Changing a nanobody against a TIGR04282 family glycosyltransferase

The surface this nanobody covers has three parts: a helical face near the target's N terminus, a loop and adjoining helix midway along the chain, and the C-terminal tail. The target is a TIGR04282 family arsenosugar biosynthesis glycosyltransferase from Cognataquiflexum, or possibly one domain of it. All structures and binding outcomes here are predicted by computation, not measured.

Target sequence: MRNENALIVFQKNAVLGKVKSRLAATIGEKKALEIYQSLLLHTYRQIEKLENVDISIFYSDFIEENSFGQFKPDFEEVQLGVDLGERMSNAFLSLFQKGYKRIIIIGTDCPEIRTADIKDAFQALEKKEVCIGPALDGGYYLLGMCQFYGALFQNIPWSSSEVSKRTLEILNRDQISYELMKTLRDIDTEEDLIAIFPK

Starting nanobody: DVQLVESGGGLVQPGGSLRLSCAASGDLSSFDYLGWYRQAPGKQRELVATILLLNVALYADSVKGRFTISRDNAKNTVYLQMNSLRPEDTAVYYCNARKFDDDDDDKIYWGQGTLVTVSS

Backbone model:
């Protein structure tokens, strides 16, 4: 029997030269790949602790064999679509069509994400139609919905600092209730990486 | 609570080597970040080296190629191998660990420090 809650994890295939291009520009492709894999393992360690949630890994290009630890998702898929918005839209729509009632998507770039943050987001969806975990760079590390809202993926300037703001504008325009989760940092640059260590 | 205890500091001549150890009282494999910091007299504490999941190591520019961070989870110990030491490496060296707790509390642990003096 399928759970009511589903978690989508969007990840890139861990291929040398194909991940963390901004970070790679300052520290090299090999180190950037190593850091990406470390971030990925962090994400897996947090989501493996979730209970009563079906977990689907959506790879950017192809399904990989298990490469990290003892984590095992419930499903593995490949992202479908021409851009990030279409890929996310198709993933949400696919899982809503399977009958899930609350669906959250996360990336794998957030070293500060915790199991409790994801649990809190699912709790928010019991009272609100959408939840958003804003990233410091103006994107989001988490988006959740209790029903499909395709407009959230249209006319968004992906790869810009305006993504979260534009998403909120659409929610307000369409009078869709939402909750903002806490703001966390995604790792994109060397500066981001340095910022996560205590002083 | 976890306690971190550094050892291995001392007086060494320029060009010499030291190996610092940091023994943890708890399960070292449960930490997300392990690292070494240092603080010279009158200066701010600075990151020297850190080790992430999958043993991914990062170093301050001033120590790249000379220092190596490593971990031994079976011994609950973090190491800093310091080679080609210079007078500017003189500082109190601190072990640090960070764990993201399931209860929404970040746990950041510091040792009490071990003094390294590089002098002729």
């Amino acid at each position: 029997m399928r759970n009511e809650n589903a978690l989508i994890v969007f990840q890139k295939n861990a291929v040398l030269g194909k991940v963390k291009s901004r970070l790679a520009a300052t520290i090299g492709e090999k180190k950037a790949l190593e850091i990406y894999q470390s971030l990925l393992l962090h994400t897996y360690r947090q989501i493996e602790k979730l209970e009563n949630v079906d977990i689907s890994i959506f790879y950017s290009d192809f399904i990989e064999e298990n490469s990290f630890g003892q984590f095992k998702p419930d499903f593995e898929e490949v992202q479908l679509g021409v851009d990030l918005g279409e890929r996310m839209s198709n993933a949400f729509l696919s899982l809503f069509q399977k009958g899930y009632k609350r669906i959250i998507i996360i990336g794998t770039d957030c070293p500060e994400i915790r199991t409790a943050d994801i649990k809190d987001a699912f709790q928010a969806l019991e009272k609100k139609e959408v939840c958003i975990g804003p990233a410091l760079d103006g994107g989001y590390y988490l988006l959740g919905m209790c029903q499909f809202y395709g407009a959230l993926f249209q006319n968004i300037p992906w790869s810009s600092s305006e993504v979260s703001k534009r998403t909120l504008e659409i929610l307000n325009r369409d009078q869709i209730s939402y909750e903002l989760m806490k703001t966390l940092r995604d790792i994109d640059t060397e500066e981001d990486l340095i910022a996560i260590f205590p002083k | 609570d976890v306690q971190l205890v550094e050892s291995g500091g001392g007086l060494v001549q320029p060009g010499g080597s030291l190996r610092l150890s940091c023994a943890a009282s708890g399960d070292l494999s449960s930490f997300d970040y392990l690292g070494w910091y240092r603080q010279a007299p009158g200066k701010q504490r600075e990151l020297v080296a850190t080790i992430l999941l999958l043993n991914v190591a990062l170093y301050a520019d001033s120590v790249k190629g000379r220092f190596t961070i490593s971990r031994d989870n079976a011994k609950n110990t973090v190491y800093l191998q310091m080679n080609s030491l210079r007078p500017e490496d003189t500082a109190v060296y601190y072990c640090n660990a960070r764990k993201f707790d399931d209860d929404d509390d970040d746990k950041i642990y510091w040792g009490q420090g071990t003094l390294v003096t590089v002098s002729s």

Numbering runs sequentially along each chain and follows no antibody scheme. At the start, the binder's CDR2 lies along the helical face, from target Lys31 to Arg45, while CDR3 reaches target Glu112 and Arg114. Framework and CDR residues together surround the tail's Phe197 and Pro198. Each mutant is made from, and compared with, the best design so far, called the parent.

1. Q: Does changing binder leucine 58 to methionine, phenylalanine 100 to threonine and aspartate 101 to glutamine tend to improve or spoil binding?

A: It is predicted to spoil it badly. In the parent, Leu58 rests against target Lys31, Leu193 and Phe197, and Phe100 against target His42, Glu112 and Arg114, while Asp101 only grazes that arginine. The mutant cannot be placed reliably. Disturbing two packing sites at once may be responsible, but no single change can be blamed.

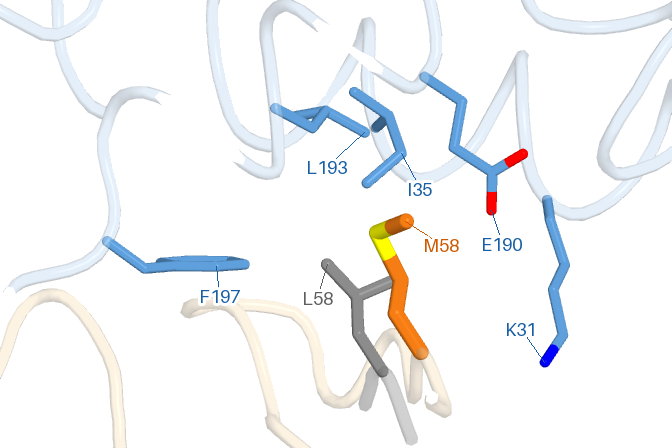
Leucine 58 to methionine, with the old side chain in gray, the new in orange, and target Lys31, Ile35, Glu190, Leu193 and Phe197 in blue. Dashes in these pictures mark polar contacts in a single prediction; a bond that most other predictions lack is treated as absent in the text.

2. Q: Can we change binder arginine 98 to phenylalanine without worrying about losing binding?

A: No, predicted binding drops. This CDR3 arginine forms a salt bridge with target Glu112 and a hydrogen bond to the backbone of target Ile196. A phenyl ring can make neither, and with the rest of CDR3 unchanged it seems to offer too little in return. No dependable pose emerges, and the parent stays.

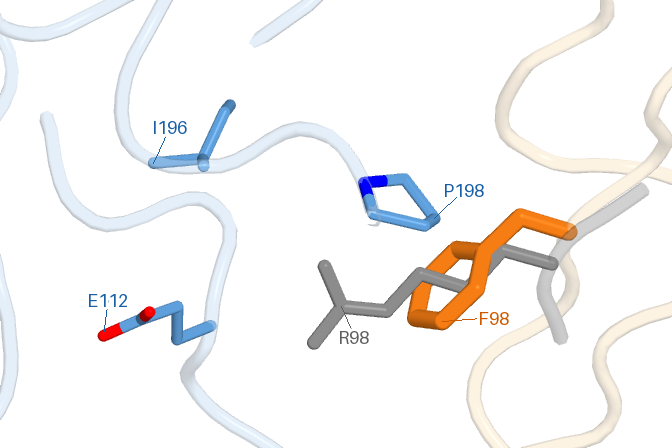
Arginine 98 to phenylalanine, beside target Glu112, Ile196 and Pro198.

3. Q: What happens to target engagement if we change binder phenylalanine 31 to isoleucine and leucine 53 to isoleucine?

A: Much weaker engagement is predicted. Phe31 in CDR1 only brushes target Arg45, but Leu53 in CDR2 nestles among target Ser38, Leu41, His42 and Arg45, its backbone hydrogen-bonded to the serine. Isoleucine branches closer to the backbone and may fit poorly there, though the changes come together and the mutant's placement is uncertain.

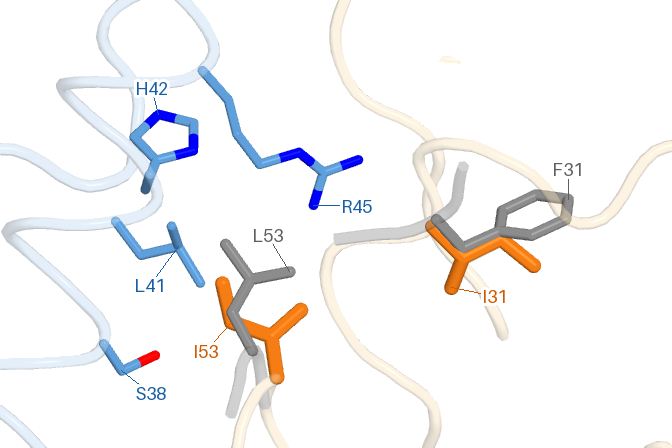
Leucine 53 to isoleucine and phenylalanine 31 to isoleucine, with target Ser38, Leu41, His42 and Arg45.

4. Q: What is changing binder arginine 98 to phenylalanine, phenylalanine 100 to histidine and aspartate 102 to alanine likely to do to binding?

A: It is predicted to enhance it. Phe98 gives up the arginine's polar bonds and lies against target Pro198. His100 keeps the contact with target His42 and adds a hydrogen bond to the backbone of target Pro111. Where Asp102 merely skims the surface, Ala102 makes a backbone-to-backbone hydrogen bond with target Ala116. Binder Asn96 and Trp110 also gain contacts with the tail.

Since Phe98 alone is unfavorable, the gain appears to depend on one or both of its companions. This mutant becomes the parent.

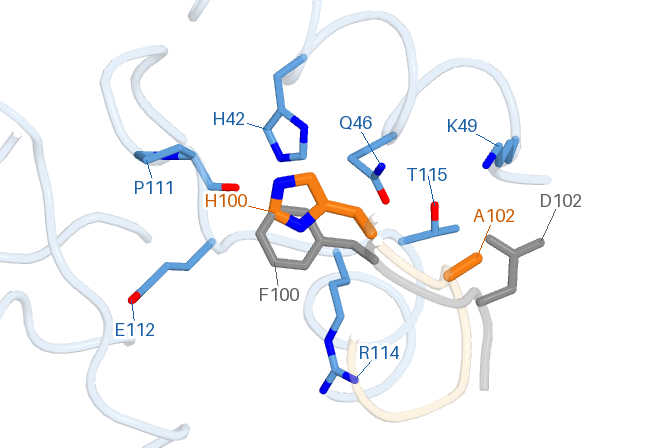
Phenylalanine 100 to histidine and aspartate 102 to alanine, with target residues including His42, Pro111, Arg114 and Thr115.

5. Q: Should we expect changing binder leucine 54 to glutamine to boost binding?

A: No, expect a steep decline. Leu54 in CDR2 lies against target Gln37, Leu41 and Phe68, whereas glutamine just reaches target Arg45. The binder shifts, and although it picks up other contacts, its Leu53 loses the hydrogen bond to target Ser38. A polar amide may be unwelcome beside this largely hydrophobic patch, and we keep leucine.

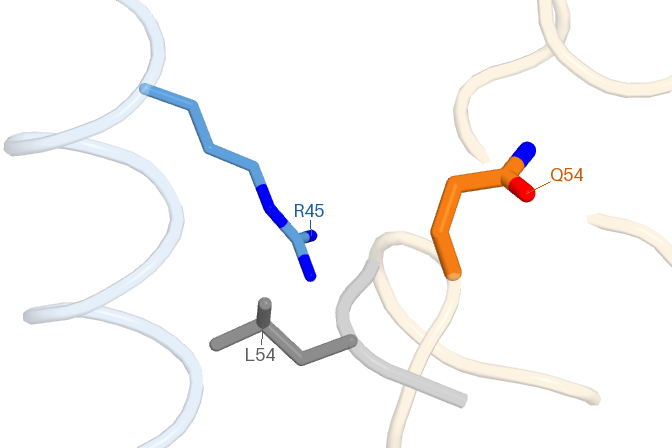
Leucine 54 to glutamine near target Arg45, with the parent superimposed on the mutant's pose.

6. Q: Would changing binder alanine 57 to proline tend to improve or spoil binding?

A: It is predicted to spoil it severely. The backbone of Ala57 in CDR2 hydrogen-bonds to target Lys31. Proline restricts the backbone and lacks an amide hydrogen, so it may distort this stretch, although there is no trustworthy pose in which to check. Alanine stays.

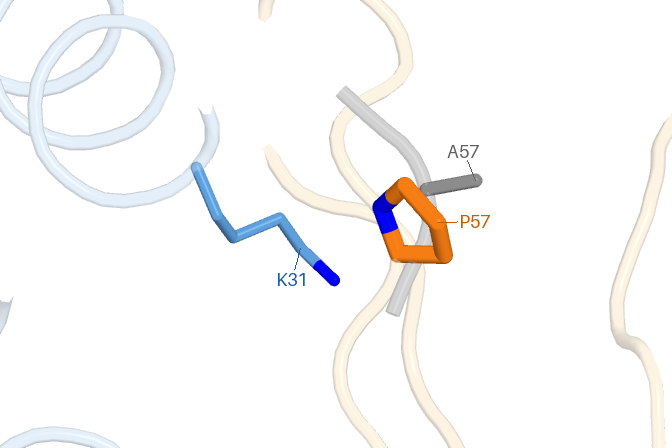
Alanine 57 to proline, beside target Lys31.

7. Q: Can we change binder aspartate 104 to glycine without fear of losing binding?

A: Yes, binding is expected to improve. Both residues hydrogen-bond to target Arg114 through their backbone, so the contacts do not explain the gain. Perhaps glycine lets CDR3 bend more easily, or eases repulsion within its run of aspartates. Gly104 joins the parent.

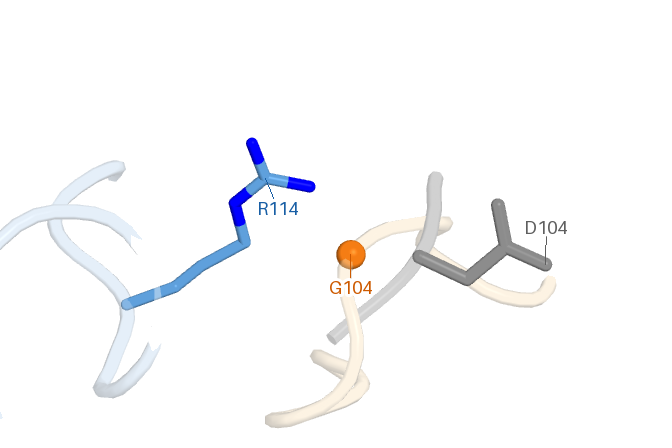
Aspartate 104 to glycine, beside target Arg114.

8. Q: What consequence does changing binder aspartate 101 to glycine have for target engagement?

A: Essentially no change is predicted. Either residue at this CDR3 position makes only glancing contact with target Arg114, suggesting that the aspartate contributes little. The parent keeps Asp101.

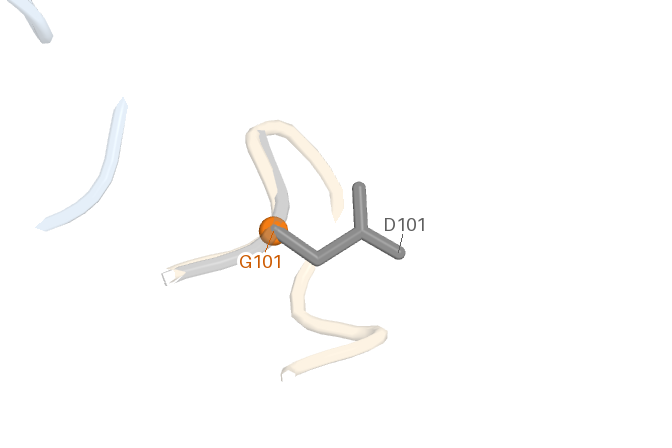
Aspartate 101 to glycine, with no target residue near enough to draw.

9. Q: What is changing binder isoleucine 108 to phenylalanine likely to do to binding?

A: It is predicted to diminish it. Both side chains, late in CDR3, touch target Pro198. With the ring present, however, binder Tyr37 loses its hydrogen bond to that proline's backbone, and binder Asn96 and Phe98 lose their contacts with it too. The larger residue seems to crowd out its neighbors, and Ile108 stays.

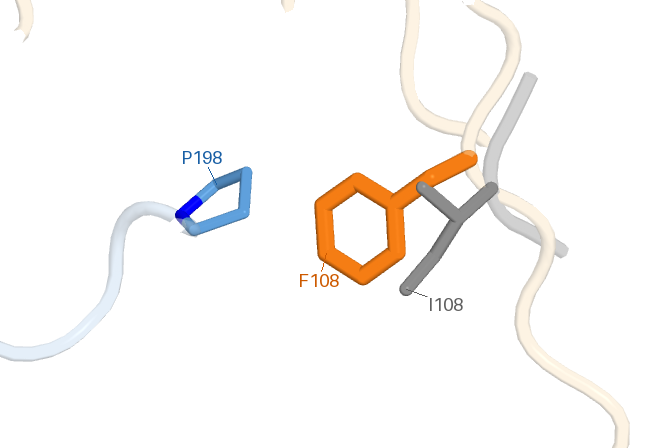
Isoleucine 108 to phenylalanine, beside target Pro198.

10. Q: Should we expect a boost from changing binder histidine 100 to alanine and aspartate 103 to glutamate?

A: Yes, a boost is predicted. Ala100 trades the histidine's contacts with target His42 and Pro111 for packing against target Arg114. Asp103 has no steady partner, but the longer glutamate forms a salt bridge with target Lys119. Binder Asp32 now meets target His42, and binder Ala102 adds a backbone hydrogen bond with target Thr115, while Gly104 loses its bond to target Arg114.

Less bulk and longer reach may together reseat CDR3, though we cannot divide the credit. Both changes pass into the parent.

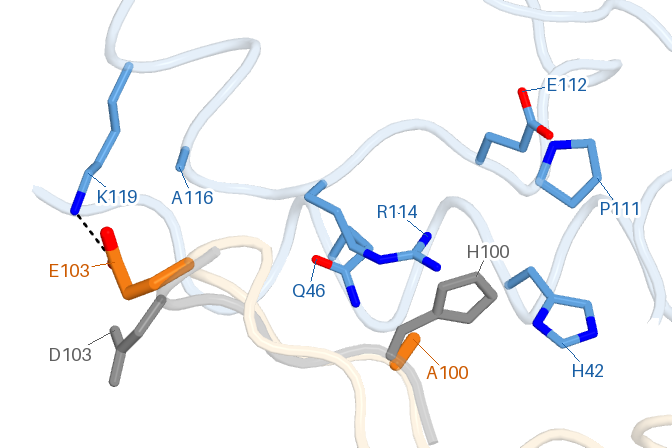
Histidine 100 to alanine and aspartate 103 to glutamate, with target residues including His42, Pro111, Arg114 and Lys119.

11. Q: Does changing binder threonine 50 to glycine and aspartate 101 to tyrosine tend to improve or spoil binding?

A: It is predicted to spoil it greatly. Thr50 in CDR2 presses against target Phe197, which glycine hardly reaches. Tyr101 gains contacts with target His42, Pro111 and Glu112, but binder Asp32, Leu53 and Leu58 lose theirs with target His42, Arg45 and Ile35, respectively. Either the gap or the new ring could be responsible, and neither is kept.

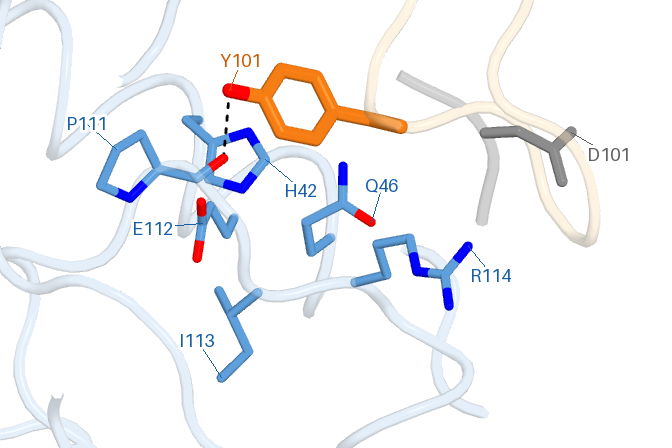
Aspartate 101 to tyrosine, with target residues including His42, Pro111 and Glu112.

12. Q: Can we change binder valine 56 to arginine without worrying about binding?

A: No, predicted binding drops sharply. Val56 in CDR2 leans on target Glu34. Arginine keeps that contact and adds a hydrogen bond to target Gln37, so the contacts leave the loss unexplained. A nearby opposite charge does not guarantee a salt bridge, and none appears here. Valine stays.

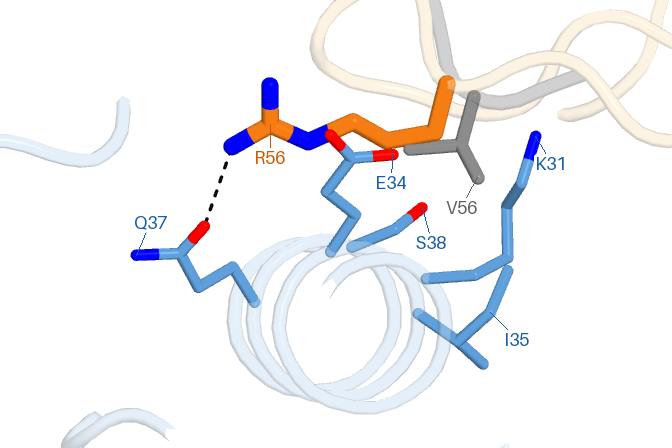
Valine 56 to arginine, with target Lys31, Glu34, Ile35, Gln37 and Ser38.

13. Q: How does changing binder leucine 54 to alanine affect target engagement?

A: Predicted engagement stays about the same. Of leucine's contacts with target Gln37, Leu41 and Phe68, alanine retains only a faint touch on Leu41, and binder Asn96 slips off target Pro198. Leucine's bulk thus seems dispensable, which suggests that glutamine's earlier cost comes from its polarity. The parent keeps Leu54.

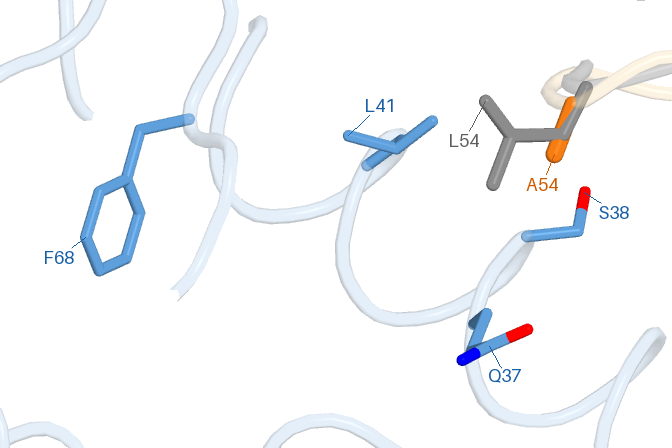
Leucine 54 to alanine, with target Gln37, Ser38, Leu41 and Phe68.

14. Q: What is changing binder leucine 52 to phenylalanine, leucine 53 to arginine and leucine 58 to alanine likely to do to binding?

A: It is predicted to diminish it drastically. In the parent, Leu52 and Leu58 both touch target Phe197, and Leu53 lies against target Leu41, His42 and Arg45. The mutant finds no convincing position. Crowding at 52, a positive charge near target Arg45 and lost packing at 58 are all plausible causes. All three leucines stay.

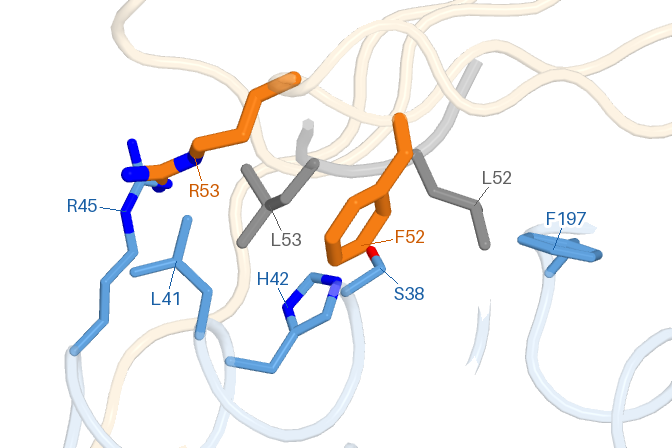
Leucine 53 to arginine and leucine 52 to phenylalanine, superimposed on the parent's pose, with target Ser38, Leu41, His42, Arg45 and Phe197.

15. Q: Should we expect changing binder leucine 54 to arginine and alanine 100 to aspartate to boost binding?

A: No, expect a large decline. Two nonpolar contacts give way to pairs of like charges: binder Arg54 sits near target Arg45, and binder Asp100 near target Glu112. Despite some new contacts, binder Asp32 loses its salt bridge to target Arg45, and binder Leu53 its hydrogen bond to target Ser38. Repulsion at either site could account for this, and the parent stands.

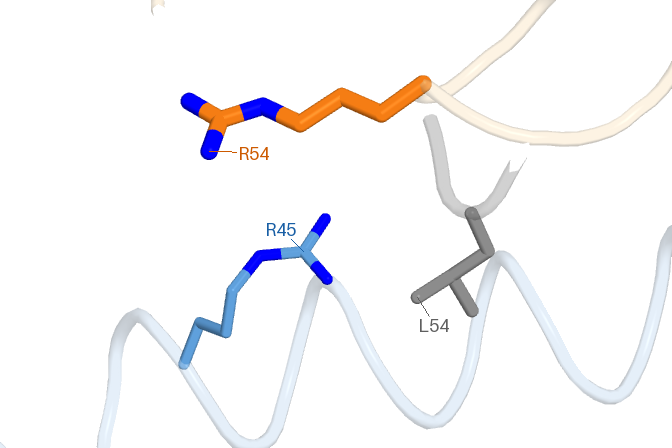
Leucine 54 to arginine near target Arg45, with the parent superimposed on the mutant's pose.

The best design overall is mutant 10, which has a confidently modelled interface and is predicted to bind far better than the start. Its five changes all lie in CDR3: arginine 98 to phenylalanine, phenylalanine 100 to alanine, aspartate 102 to alanine, aspartate 103 to glutamate and aspartate 104 to glycine.

Final nanobody: DVQLVESGGGLVQPGGSLRLSCAASGDLSSFDYLGWYRQAPGKQRELVATILLLNVALYADSVKGRFTISRDNAKNTVYLQMNSLRPEDTAVYYCNAFKADAEGDDKIYWGQGTLVTVSS

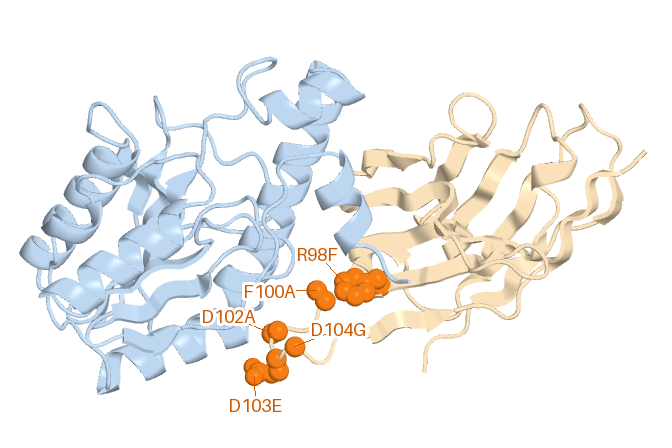
The whole final complex, with the target in pale blue, the binder in pale orange and side chains that differ from the start as orange spheres.

So what does this target want from a binder? At the tail, the predictions favor a snug, largely nonpolar cradle. Binder Tyr33, Leu47, Thr50, Leu52 and Leu58 surround target Phe197, while binder Tyr37, Asn96, Phe98 and Ile108 hold target Pro198. Along the helical face, they favor binder Leu53, Val56 and Ala57, with a nonpolar residue at 54, where alanine does about as well as leucine. Binder Asp32 pairs with target Arg45 nearby.

In CDR3, they favor small residues at 100, 102 and 104, backbone hydrogen bonds to target Thr115 and Ala116, and acidic residues at 103 and 106 facing target Lys119 and Arg114. Only Gly104 shows its benefit as a single change, so the other CDR3 changes are best treated as combinations.

The predictions disfavor glutamine at binder position 54, arginine at 56, proline at 57, phenylalanine at 108, and Phe98 in an otherwise unchanged CDR3. With less certainty about individual causes, they also disfavor bringing like charges together and disturbing the binder's packing at 50, 52, 53 and 58.